Designing a minibinder against immunity protein Imm1

The target is immunity protein Imm1 from Saccharothrix ecbatanensis.

Target sequence: MDHTEWETMMYVGDSEFRVTQEGPHPNHQLRVSVRPAYGFAALNYMDQEDPHLTIANSYNPIRPVPDVDLIFSGSTGTVFPRTAAISIVDARSALVEWLMTRKRPSCIQWRPYDAY

Starting binder sequence: GSERIPEGIHVYDGISRERRRDGSPVVVLRIIVESSDRPFLIRLVNEFFDEVVEWQVNPLSPSEVRVRMRLEFETEAEAREFLRRFRRFLARQ

All the structures and binding outcomes here come from computational prediction, not from measurement.

1. Our first candidate makes two mutations in the binder's first helix, V45A and N46R. Predicted binding is reduced relative to the starting design, which remains the reference. There, Val45 rests against the target's Leu95 and Asn46 grazes the target's Arg92; the candidate has no reliable pose. Alanine may give up hydrophobic contact, and arginine may bring like charges together, but we cannot separate these effects.

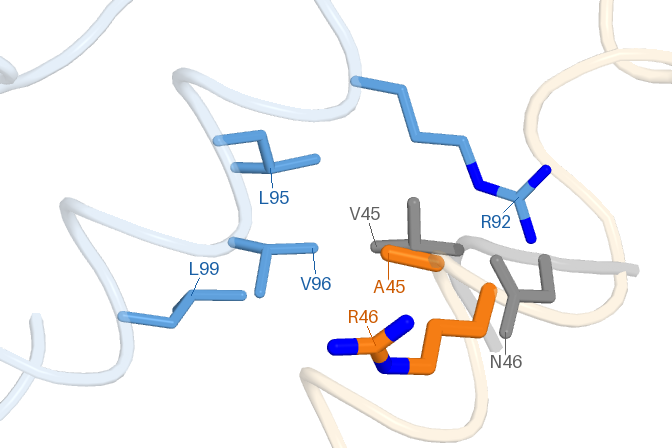
V45A and N46R near target Arg92, Leu95, Val96 and Leu99, with old side chains in gray, new ones in orange and target residues in blue. In every panel, a dashed line is a polar contact in that particular model; some don't hold up in repeat predictions, and the text doesn't count them.

2. Next is N58A, in the binder's third strand, and predicted affinity increases. Asn58 hydrogen-bonds to the target's Gln29. Alanine gives up that bond but lies against both Gln29 and the target's Pro26, and the pose shifts so that binder Val57 gains contact with target Leu30 and Leu95. A smaller side chain probably lets the strand settle closer. This becomes the reference.

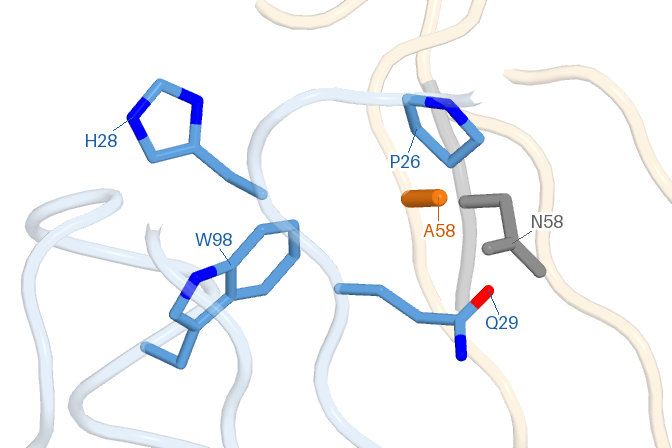
N58A beside target Pro26, His28, Gln29 and Trp98.

3. Back in the first helix, we try F49L. Predicted binding is much weaker, so the reference stands. Phe49 sits between a target strand, at Val32 and Val34, and a target helix, at Ile88, Ala91, Arg92 and Leu95. With leucine, no dependable pose emerges. Leucine is hydrophobic too, but it seems to lack the size and flat shape this pocket needs.

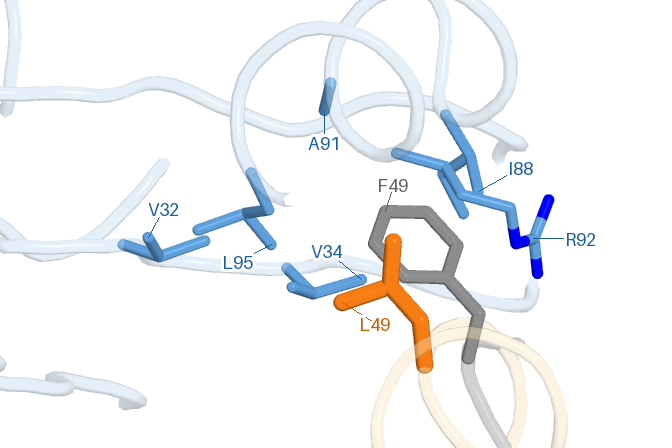
F49L among target Val32, Val34, Ile88, Ala91, Arg92 and Leu95.

4. The same position now takes F49I. This is computed to be strongly unfavorable, and we keep phenylalanine. The ring's contacts across the pocket again give way to an uncertain pose. Isoleucine is smaller and branches close to the backbone, so it probably cannot reach the target's strand and helix together.

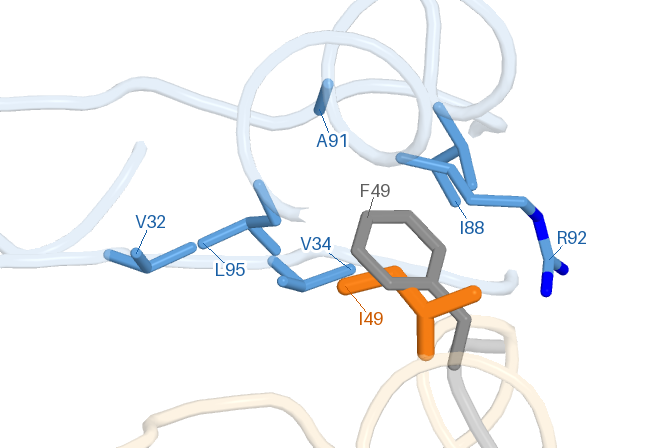
F49I with target Val32, Val34, Ile88, Ala91, Arg92 and Leu95.

5. This candidate pairs R38E with D50E, at opposite ends of the first helix. Predicted binding is improved. Arg38 lies on the target's Met100 and hydrogen-bonds to its backbone, whereas Glu38 only brushes Met100 and neighboring Leu99. Asp50 hardly reaches target Pro36 and Ile88, but the longer Glu50 settles against Ile88, and the pose shifts. That extra reach may help. So may removing a positive charge that, in the starting design, sits near the target's Arg102. Neither mutation can be credited alone, and both enter the reference.

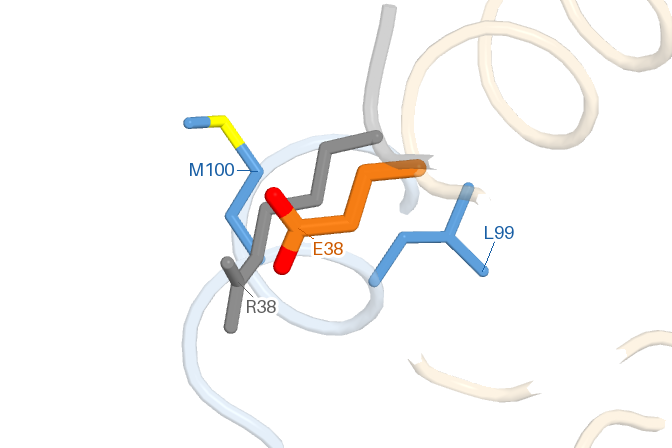
R38E next to target Leu99 and Met100.

6. Now we make F49V, and predicted affinity decreases sharply. The reference is retained. Where phenylalanine spans the pocket from target Val32 to Leu95, valine yields no trustworthy pose. As with leucine and isoleucine, the likely problem is too little side chain for the space.

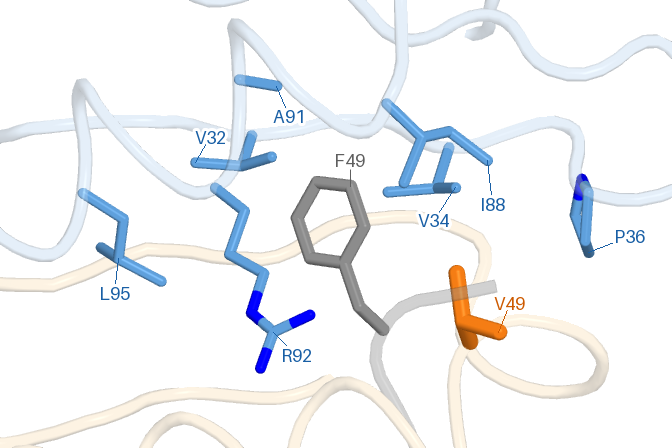
F49V amid target Val32, Val34, Pro36, Ile88, Ala91, Arg92 and Leu95.

7. We move to V57A in the third strand. Predicted binding is essentially unchanged, and the reference stays. Val57 makes a backbone hydrogen bond with target Leu30, while its side chain meets target Leu30, Leu95 and Trp98. The candidate adopts a different pose, with Ala57 pairing with the backbone of target Met9 and Tyr11 and touching Met10. Because the binder has moved, this tie does not show that valine is dispensable at the original site.

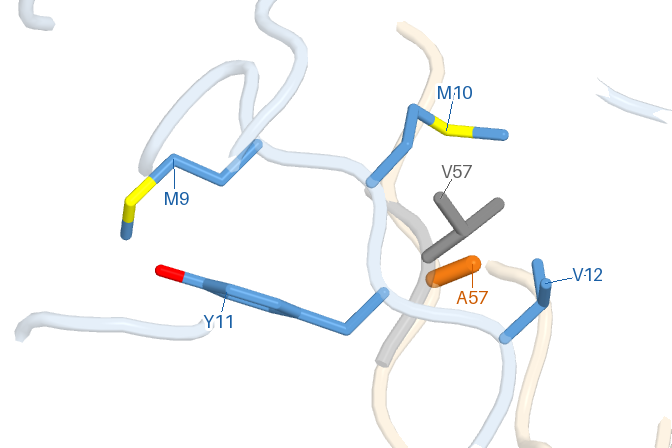
V57A near target Met9, Met10, Tyr11 and Val12, with the old binder laid onto the new pose.

8. One residue along, the mutation is A58R, which is predicted to be highly deleterious. Ala58 fits against target Pro26 and Gln29; arginine retains only Gln29, and the pose shifts. Since alanine also outperforms asparagine, we can infer that this spot favors a small side chain. Alanine stays.

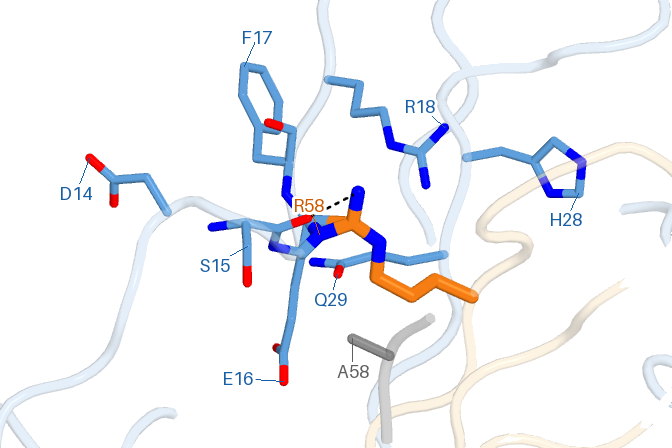
A58R near target Glu16, Phe17, Arg18, His28 and Gln29.

9. Here we combine Y12E in the first strand with S63T in a loop. Predicted binding is stronger, and both mutations are carried forward. Tyr12 touches the target's Trp6, while Glu12 has no persistent target contact, and neither serine nor threonine has one at position 63. The pose shifts, but the contacts do not explain the gain or tell us which mutation is responsible.

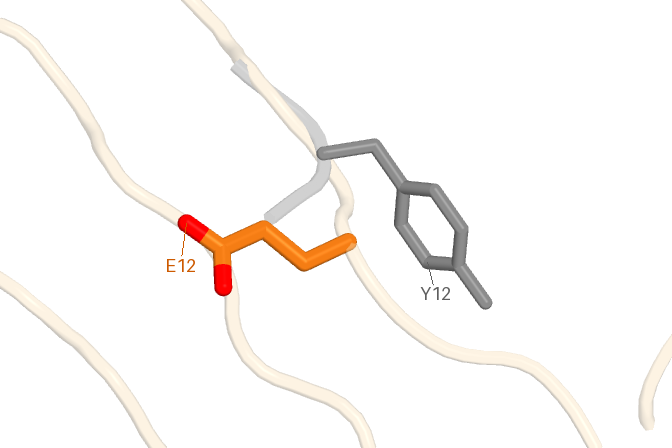
Y12E, with the old binder laid onto the new pose and no target residue close enough to draw.

10. In that same loop comes P62V, which is predicted to be neutral. Pro62 leans on the target's Phe17; with valine, the pose shifts and this position has no lasting contact. The Phe17 contact therefore appears replaceable. With nothing gained, the reference keeps proline.

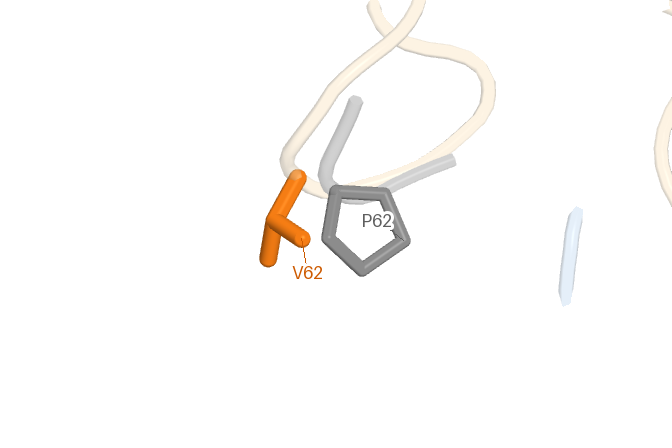
P62V, with the old binder laid onto the new pose and no target residue near enough to show.

11. We return to V57A, now on the updated reference. Predicted affinity decreases greatly, and valine is kept. This time Ala57 stays in place, preserving the backbone bond to target Leu30 and the contact with target Trp98, but losing the side-chain contacts with Leu30 and Leu95. Binder Glu50 also comes away from target Pro36. In this pose, valine's extra methyl groups apparently fill a hydrophobic gap. The earlier tie involves another pose, where that gap is not being tested.

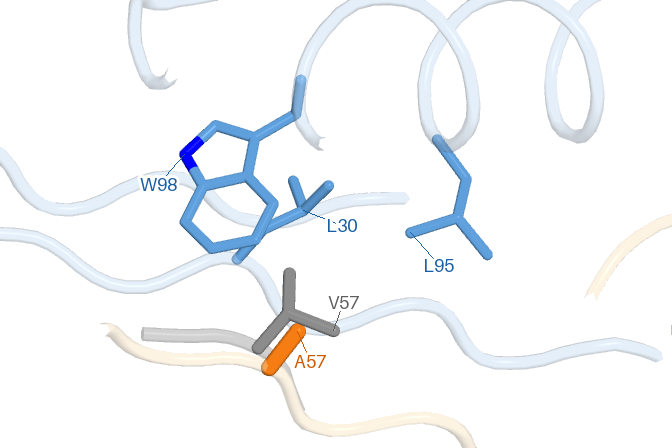
V57A beside target Leu30, Leu95 and Trp98.

12. The next mutation, E47R, reverses a charge on the first helix. It is computed to be favorable and joins the reference. Neither side chain makes a stable contact with the target. Elsewhere, binder Arg21 gains contact with target Gly77, Glu38 with target Met100 and Ile42 with target Val96, while binder Ser35 loses a backbone hydrogen bond to target Arg102. The benefit seems indirect, perhaps through a small adjustment in how the helix sits.

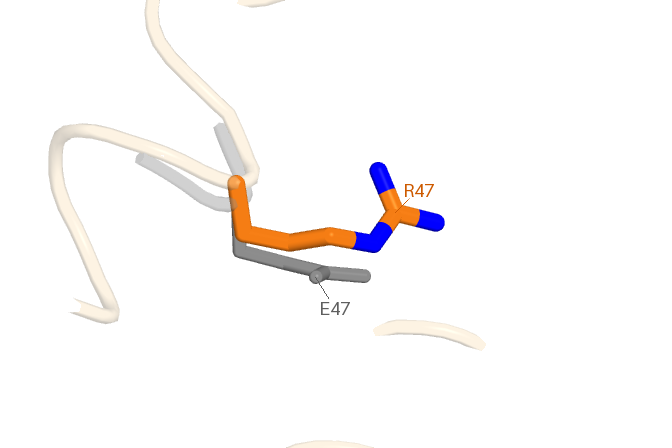
E47R, with no target residue within drawing range.

13. Just past the third strand, we make L60M, and predicted binding stays about the same. Leu60 only skims the target's Phe17, and methionine finds no regular partner. Binder Asn46 loses its hydrogen bond to target Arg92, and binder Val65 its contact with target Arg102, at no evident net cost. Position 60 looks peripheral, and the reference keeps leucine.

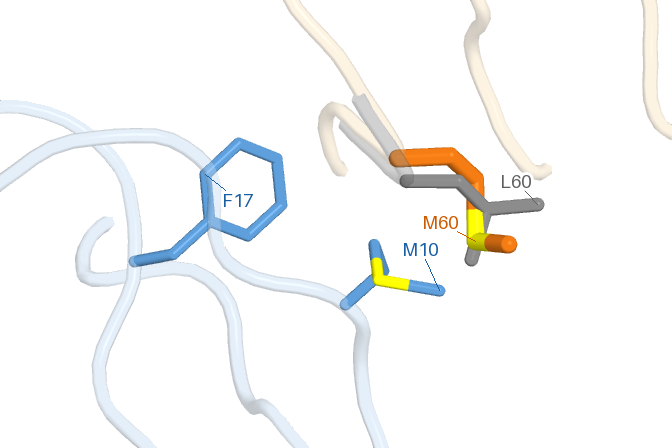
L60M near target Met10 and Phe17.

14. With P59V, at the end of the third strand, predicted binding is weaker. Pro59 nestles against target Pro26, His28 and Trp98. Valine keeps Trp98 and reaches target Glu16, but loses Pro26 and His28. The backbone hydrogen bonds from binder Ser61 and Pro62 to target Arg102 also disappear. Proline's rigid ring may both fit this corner and orient the following loop, and it remains in the reference.

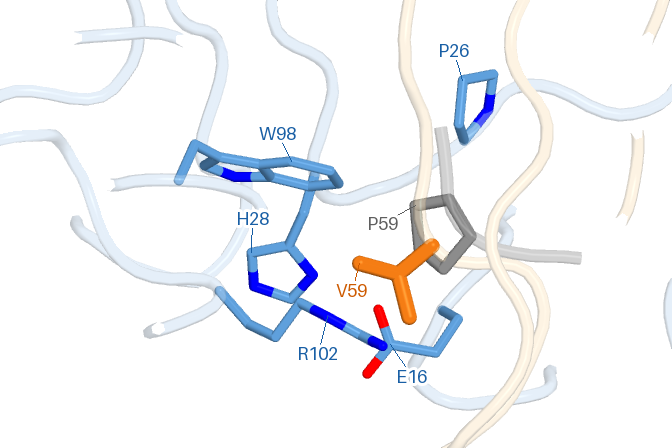
P59V among target Glu16, Pro26, His28, Trp98 and Arg102.

15. Earlier in that strand, we try E54V. Predicted affinity holds roughly level, so it is not adopted. Glu54 forms a salt bridge with target Arg31 in the starting design, but by now it only grazes target Val32, Ser33, Phe72 and Gly74. Valine touches the target's Trp6 instead, while binder Glu50 loses contact with target Pro36. The negative charge seems unnecessary here.

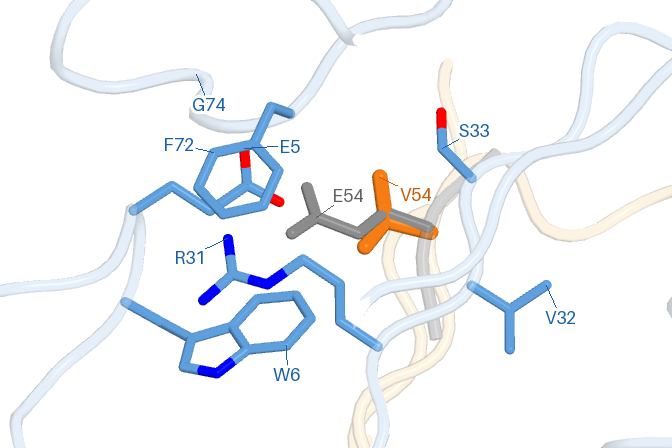
E54V with target Trp6, Arg31, Val32, Ser33, Phe72 and Gly74.

16. The loop mutation E64S is predicted to be neutral. Glu64 makes only glancing contact with the target's Arg102, whereas Ser64 forms a backbone hydrogen bond to it. Binder Arg21 also gains a hydrogen bond to the backbone of target Thr76, and binder Pro59 touches target Glu16. Hydrogen bonds at an exposed edge compete with water, which may be why they add so little. The reference is unchanged.

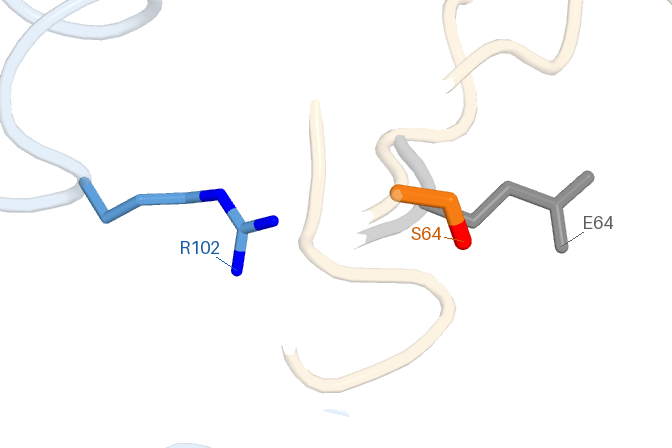
E64S next to target Arg102.

17. In the first helix, we make L41M, and predicted binding is effectively unchanged. Leucine and methionine both lie against the target's Leu99. These hydrophobic side chains are similar in size, and the contact apparently accepts either. We keep leucine.

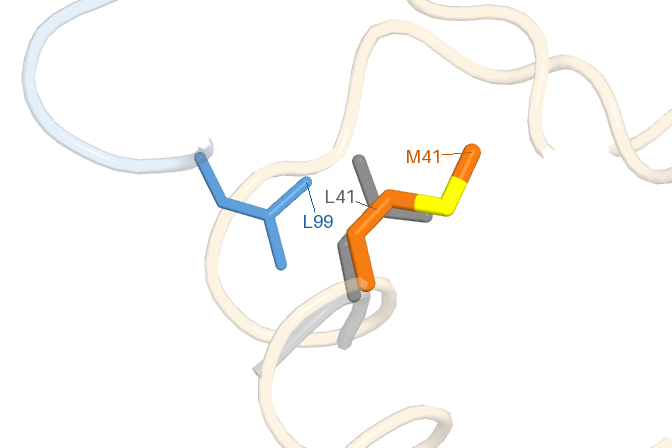
L41M beside target Leu99.

18. This candidate combines F49L with V65F in the fourth strand. The pair is computed to be unfavorable, and neither is kept. Of the target residues surrounding Phe49, Leu49 touches only Arg92. Phe65 retains valine's contacts with target Trp98 and Arg102 and adds Leu99. Other contacts rearrange: binder Glu50 gains a salt bridge to target Arg92, and binder Asn46 and Val57 gain backbone hydrogen bonds to target Arg92 and Trp98, respectively. But binder Ile42 and Val45 leave target Leu99, and Val57 loses its packing against target Leu30. The underfilled pocket is the likely culprit, given F49L on its own; V65F is never tested separately.

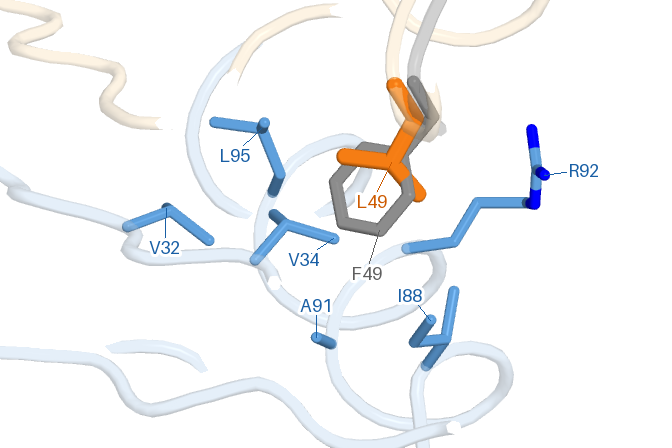
F49L surrounded by target Val32, Val34, Ile88, Ala91, Arg92 and Leu95.

The best design overall is candidate 12, carrying Y12E, R38E, E47R, D50E, N58A and S63T. Its predicted binding is much stronger than that of the starting design, and its interface is modelled with confidence.

Final binder sequence: GSERIPEGIHVEDGISRERRRDGSPVVVLRIIVESSDEPFLIRLVNRFFEEVVEWQVAPLSPTEVRVRMRLEFETEAEAREFLRRFRRFLARQ

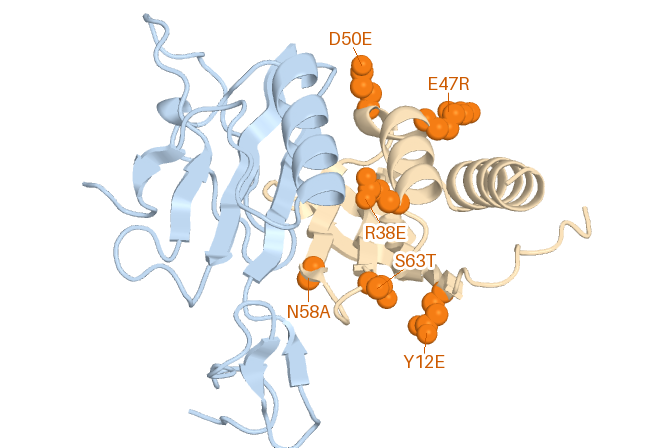
The final complex, with the target in pale blue, the binder in pale orange and side chains that differ from the start as orange spheres.

So what does Imm1 want from a binder? The predictions favor a strand and a helix working together. The binder's third strand pairs through the backbones of Val53, Trp55 and Val57 with target Val34, Val32 and Leu30. Its first helix lays hydrophobic Leu41, Ile42 and Val45 along the target face formed by Leu95, Val96, Leu99 and Met100, with methionine also tolerated at 41.

The clearest preference is for phenylalanine at binder position 49, filling the pocket between the target's strand and helix. Along the binder's strand, the predictions favor valine at 57 against target Leu30, Leu95 and Trp98, a small alanine at 58 against target Pro26 and Gln29, and proline at 59. Binder positions 54, 60, 62 and 64 each accept the substitution tried. Arginine at 47 is favored without touching the target, while the mutations at 38 and 50, and at 12 and 63, are supported only as pairs.

The predictions argue against smaller aliphatic residues at 49, trimming Val57 in this pose, a bulky arginine at 58, valine at 59, and the combination of Ala45 with Arg46. They favor a close hydrophobic fit along the paired strand and helix over extra polar contacts at the rim.